# A nanobody against adenylyl-sulfate kinase, mutation by mutation

The starting design is a nanobody that lies across a largely hydrophobic patch of helices and loops on its target, adenylyl-sulfate kinase. All structures and binding outcomes here are computational predictions, not measurements.

Target: MPERRGRGWAIWITGLPASGKSTIARGLARELTRMGIKVQVLESDELRRILTPNPTYTEEERDWFYHVMAWIGWLLVKNGVNVIFDATANRRAYRERARRLVGPDRFMEIYARCPLEVCMGRDRKGIYRLALEGKAKTVPGLQAPYEEPLEPDVVVDTSEMGPGECVKVVLKALLDRFYGGHPPGPLEGLKGP

Starting nanobody: QLQLVESGGGLVQAGGSLRLSCTASGSPSEMGWFRQGPGKEREFVASIYIFLDSTYYADSVKGRFTISRDNAKNTLYLQMNSLKSEDTAVYYCAAITLGPDGELEDHWGKGTRVTVSS

Predicted starting complex, target first:
Amino acid sequence: MPERRGRGWAIWITGLPASGKSTIARGLARELTRMGIKVQVLESDELRRILTPNPTYTEEERDWFYHVMAWIGWLLVKNGVNVIFDATANRRAYRERARRLVGPDRFMEIYARCPLEVCMGRDRKGIYRLALEGKAKTVPGLQAPYEEPLEPDVVVDTSEMGPGECVKVVLKALLDRFYGGHPPGPLEGLKGP
Amino acid sequence: QLQLVESGGGLVQAGGSLRLSCTASGSPSEMGWFRQGPGKEREFVASIYIFLDSTYYADSVKGRFTISRDNAKNTLYLQMNSLKSEDTAVYYCAAITLGPDGELEDHWGKGTRVTVSS
Repeated sequence: MPERRGRGWAIWITGLPASGKSTIARGLARELTRMGIKVQVLESDELRRILTPNPTYTEEERDWFYHVMAWIGWLLVKNGVNVIFDATANRRAYRERARRLVGPDRFMEIYARCPLEVCMGRDRKGIYRLALEGKAKTVPGLQAPYEEPLEPDVVVDTSEMGPGECVKVVLKALLDRFYGGHPPGPLEGLKGP
Repeated sequence: QLQLVESGGGLVQAGGSLRLSCTASGSPSEMGWFRQGPGKEREFVASIYIFLDSTYYADSVKGRFTISRDNAKNTLYLQMNSLKSEDTAVYYCAAITLGPDGELEDHWGKGTRVTVSS
């Protein structure tokens, strides 16, 4: 099939709540922007504020929500905008739907691996505290299942590596996969004064 | 405005070596070297992407030139070995920054002359 100019790529950063997903997503987006690569982060907490302002977190609602999220990502990719999905998306099926929509050749799954007890200690958003108080009942990895990736493209152990090193690992893999091992080269293409 | 100041150019015999330096103000994302030989168009020589410490070279200089950086001094180096007469050029330091509008901006030094004699 002839290569079509302008199609983007997508990556999904998954992991338990408080595993460092958003920190990695922000750092990655910053460095891609500094390379001249356009990228949109799709963050599930922001999207929920619009799409499910009164969330129930039922399996049906999560399935619907992640289907919409994947579709938005596909629309962006189709129009030449690269996408970072920043969401636990606790079921493999949710992440695999995005892979099928985007296309496996344009999709990477990144696993921000962090043991549950470490994530609970990092609980900056208070999500695990709310579960312990009985105010949250479907927290992935605690009351609801978290299905870790079977064959992730990248694993970063966020309990063992700092955020900058995690970003470097993911960025190198991304450049290898979609850019031939180096950035698109804004400096190399310059003509000079 | 980011300022780039090159030094280290000079006259050298074929087969010899020189090291060019470029001191930058600010925090570029990428730095590198270009050169313009007599009667020729400016051409890319080498670059380094700072966050990843990744280096890139034009085919004509691979194996002979090494780009490196001293983070503490914000200084870029080009070690040029096994110099040939065709390496005679004005060498320019270049850098890329992200501007406040979200667009990339290029910056250029005034150049340092390298002459390789037979």

Numbering runs sequentially along each chain, without an antibody scheme. Binder F51 and L52 rest on the target helix carrying K168 and L171, while binder Y49 hydrogen-bonds to target E31. Binder Y56 covers target H182 and P183. Further along, binder F34, F44, I96 and W108 gather around target L187 and L190. This design is the first incumbent, the best so far against which each mutant is judged.

## 1. P28A, L52N, I96W

With P28A, L52N and I96W, predicted binding is greatly reduced. The mutant has no reliable pose, so only the old contacts can guide us. Asparagine may be too polar beside target L171, and tryptophan may fit poorly against target P186, L187 and L190, but the effects cannot be separated.

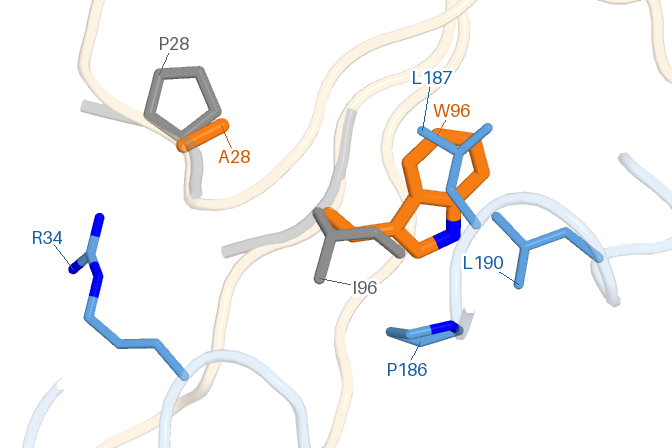
I96W and P28A, laid onto the earlier design's pose, with old side chains gray, new ones orange and target R34, P186, L187 and L190 blue. Here and below, any dashes link polar atoms that lie close in one sampled model; the text goes by what most predictions agree on, which may be fewer bonds.

## 2. L52F

The L52F mutant is expected to be a weaker binder. Phenylalanine keeps leucine's contacts with target K168, L171 and K172 and adds M35 and L175. However, binder S27 loses its backbone hydrogen bond to target R34, and binder Y56 leaves target P183. The ring probably gains its extra reach by shifting the rest of the interface.

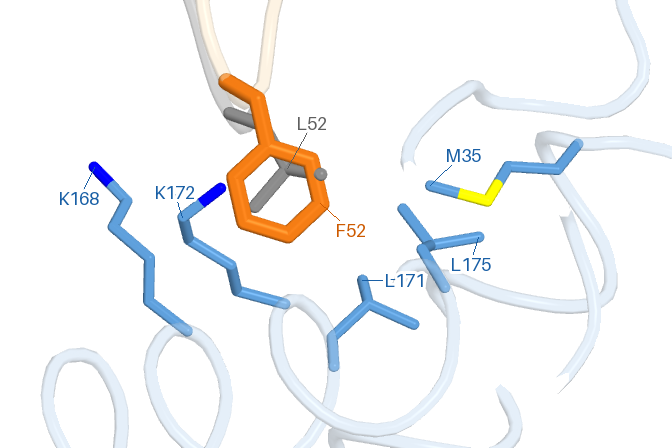
L52F with target M35, K168, L171, K172 and L175.

## 3. P28A, Y49S, I96V

Combining P28A, Y49S and I96V puts the mutant far behind in the prediction. It cannot be placed with confidence. Serine is presumably too short to replace the Y49 ring against target M35 and P183, and valine offers less surface to target L187 and L190. P28 only grazes target R34, but its rigidity could matter too.

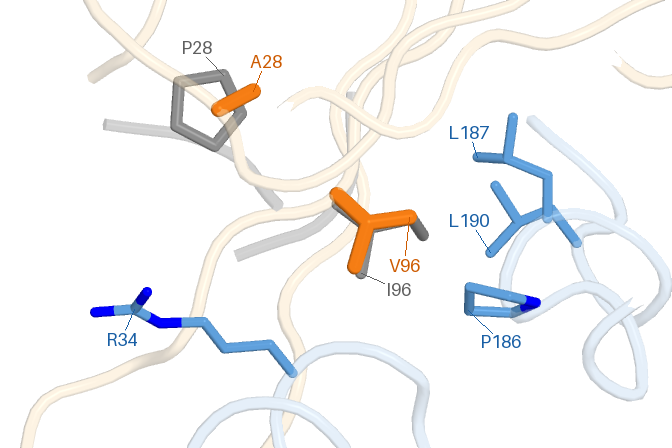
I96V and P28A with target R34, P186, L187 and L190.

## 4. F51L, A94S

F51L with A94S is expected to give a much weaker binder. No dependable pose emerges. F51 spans target E31, V167, K168 and L171, whereas A94 scarcely reaches target L187. Losing the broad ring is therefore the likelier cause, though the serine may contribute.

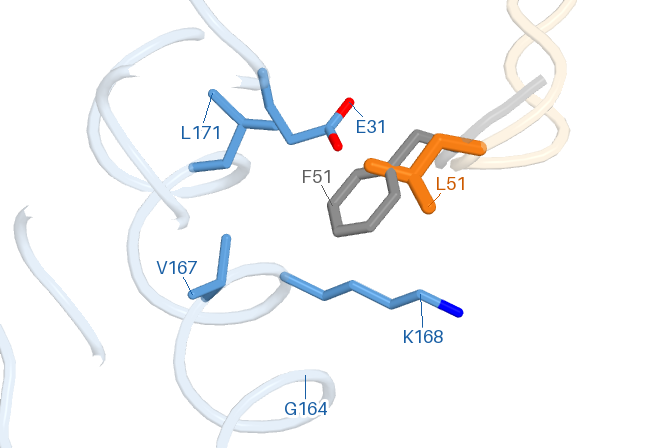
F51L with target E31, V167, K168 and L171.

## 5. G32I, L104N

Predicted binding is sharply reduced by G32I and L104N. The placement is again uncertain. G32 lies just within reach of target L187, where isoleucine might be crowded. Asparagine, meanwhile, puts a polar amide where leucine lies against target G36 and P186.

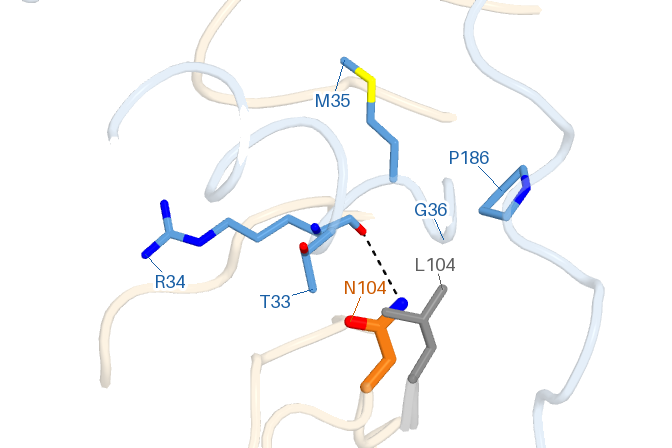
L104N with target T33, R34, M35, G36 and P186.

## 6. F51Y, I96R

The mutant carrying F51Y and I96R comes out behind in the prediction. Y51 keeps the phenylalanine's partners. R96 hydrogen-bonds to the backbone of target G185 and still meets L190, but gives up P186 and L187. Binder S29 also loses target R34. The contacts point more to the arginine, whose charged tip is a poor match for this greasy patch.

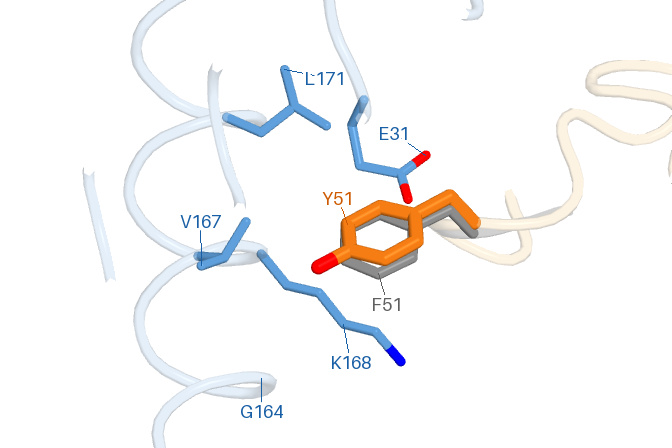
F51Y with target E31, V167, K168 and L171.

## 7. F51M, I96T, L104I

Together, F51M, I96T and L104I greatly reduce predicted binding. There is no trustworthy pose to inspect. Each mutation alters a hydrophobic contact: a ring becomes a flexible chain, an isoleucine becomes smaller and more polar, and a leucine changes its branching. These modest changes may add up.

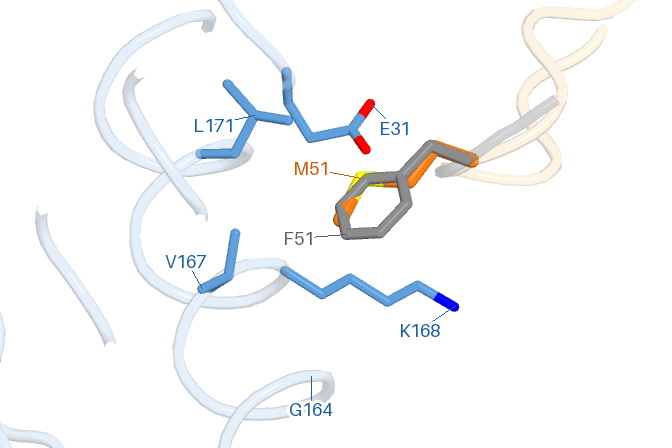
F51M with target E31, V167, K168 and L171.

## 8. E30R, M31G

Predicted binding is essentially unchanged by E30R and M31G, and neither is kept. E30 touches target L187 and hydrogen-bonds to its backbone. R30 instead lies on target P183 and bonds to the backbone of P184 and G185, apparently an even trade. Binder position 31 hardly engages the target in either form.

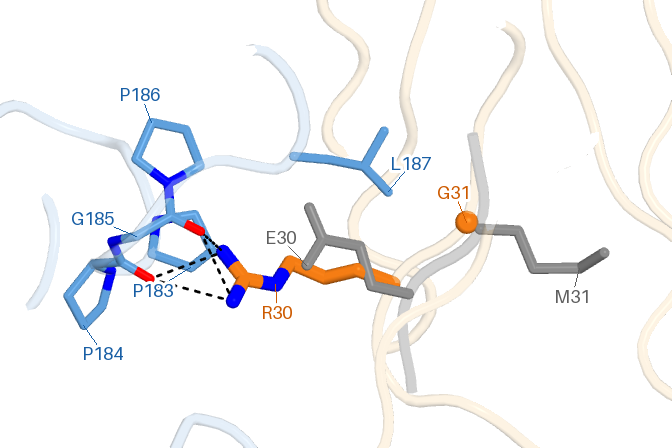
E30R and M31G with target P183 through L187.

## 9. L52Y, Y56G

L52Y paired with Y56G comes out far behind in the prediction. Y52 gains target L175 but loses K168. G56, lacking a side chain, abandons target P183 and only brushes H182. Both may hurt, since a ring at 52 is already unfavorable in mutant 2.

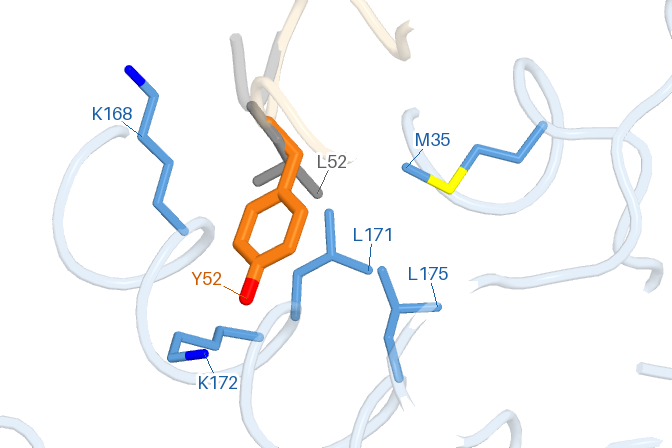
L52Y with target M35, K168, L171, K172 and L175.

## 10. Y49F, S54L, D106T

With Y49F, S54L and D106T, predicted binding is improved, and this mutant becomes the incumbent. F49 forfeits the hydrogen bonds to target E31 but keeps M35 and P183 and adds G185, suggesting that the ring matters more than the hydroxyl. L54 reaches target K172, where serine makes no lasting contact, and lysine's long carbon chain suits such a partner. T106 stays on target L190 without aspartate's charge. Any of the three could be responsible.

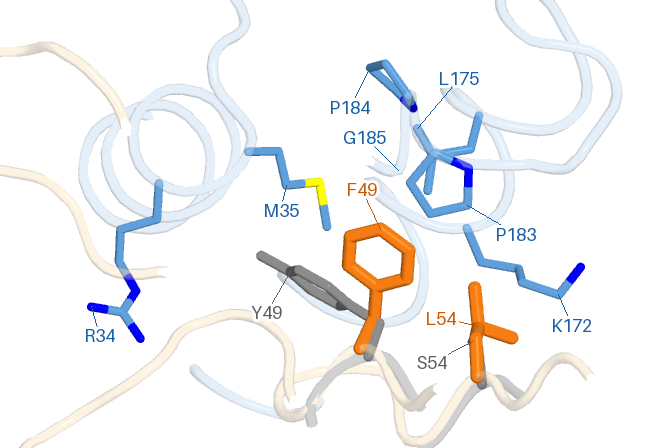
Y49F and S54L with target M35, K172, L175, P183 and G185.

## 11. G32A

Adding G32A is expected to make a stronger binder, and it is carried forward. Alanine, like glycine, only skims target L187, so direct contact explains little. Elsewhere, binder F49 gains target L171 and L175, while binder S29 releases target R34. The methyl group may subtly change how the nanobody sits.

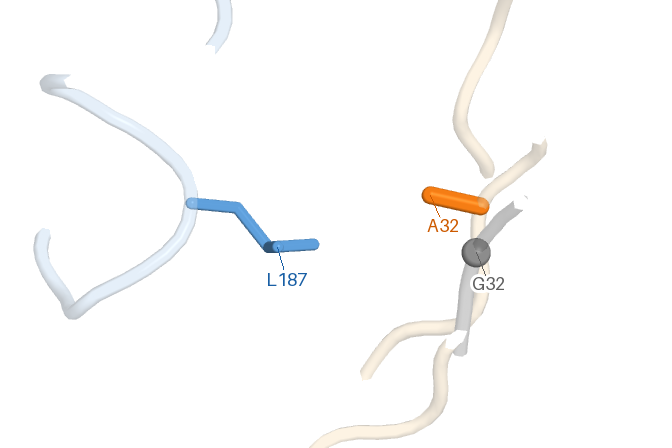
G32A with target L187.

## 12. E30Q, T106I

E30Q and T106I come out ahead in the prediction, and both join the incumbent. Q30 gives up the salt bridge that E30 now makes with target K191, but keeps L187 and adds P183. Binder A32 also settles against target L187. Position 106 makes only marginal contact before and after. A neutral amide may suit these nonpolar neighbors, although its effect is not isolated.

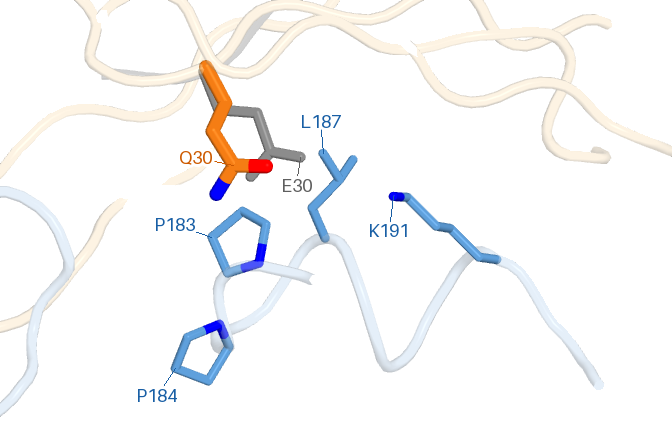
E30Q with target P183, P184, L187 and K191.

## 13. Y56N, E103R

Y56N and E103R reduce predicted binding. In the incumbent, Y56 covers target H182 and P183 and hydrogen-bonds to the backbone of G181, whereas asparagine merely grazes H182. Binder F44 and S47 also lose target K191. Position 103 has no consistent contact either way, so the missing tyrosine is the likelier cause.

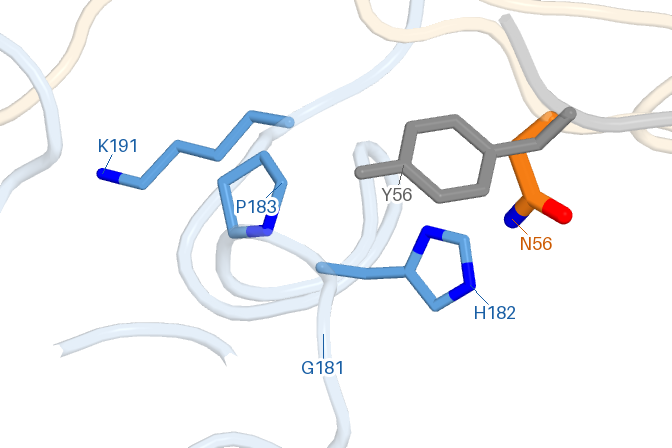
Y56N with target G181, H182, P183 and K191.

## 14. L54I

L54I leaves predicted binding about the same, so leucine stays. Both isomers lie against target K172, a contact that seems indifferent to where the side chain branches.

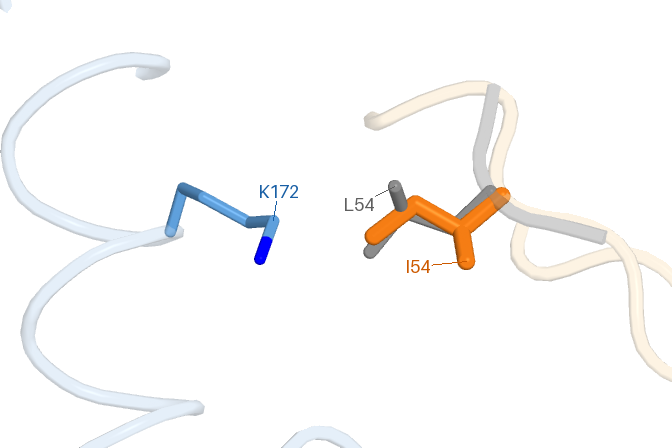
L54I with target K172.

## 15. S47K

The S47K mutant is expected to be a weaker binder and is not kept. Serine's hydrogen bond to target K191 gives way to a salt bridge with target E188, and binder F44 loses K191 too. The new positive charge may push that lysine away, costing more than the bridge returns.

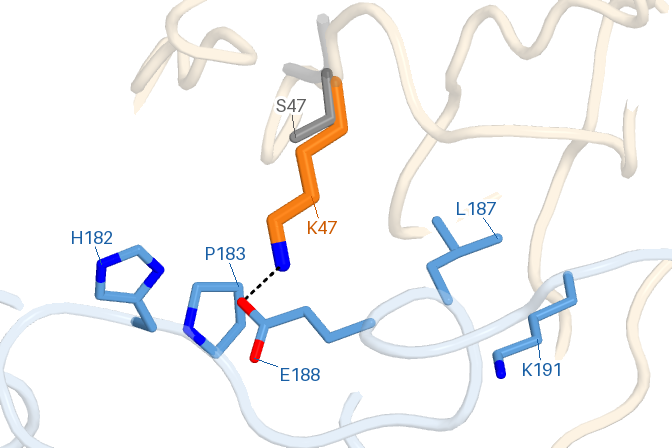
S47K with target H182, P183, L187, E188 and K191.

## The final design and what the target wants

The best design is mutant 12, carrying E30Q, G32A, Y49F, S54L and D106I relative to the start. It is expected to be a much stronger binder than the starting nanobody, and its interface is modelled with confidence.

Final nanobody: QLQLVESGGGLVQAGGSLRLSCTASGSPSQMAWFRQGPGKEREFVASIFIFLDLTYYADSVKGRFTISRDNAKNTLYLQMNSLKSEDTAVYYCAAITLGPDGELEIHWGKGTRVTVSS

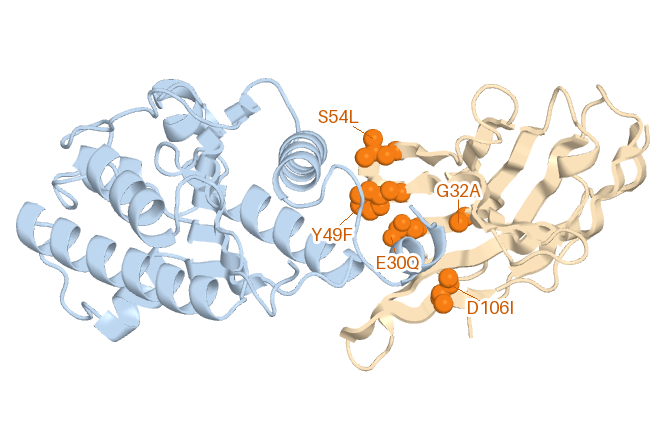
The final complex, with the target pale blue, the binder pale orange and side chains that differ from the start as orange spheres.

The predictions favor closely fitted hydrophobic contact. Along the target helix from V167 to L175, that means phenylalanines at binder positions 49 and 51, leucine at 52, and leucine or isoleucine at 54. The target loop from G181 to P183 suits tyrosine at binder 56. Around target P186, L187 and L190, the favored binder keeps F34, I96, L104 and W108, with a small alanine at 32 and uncharged residues at 30 and 106. Serine at binder 47 supplies a hydrogen bond to target K191.

The predictions disfavor a ring at binder 52 and lysine at 47. Mutants that remove the ring at 49, 51 or 56, or replace I96 or L104, also fall behind, though each carries other mutations. An added salt bridge or extra contact is best judged by what it displaces elsewhere on the interface.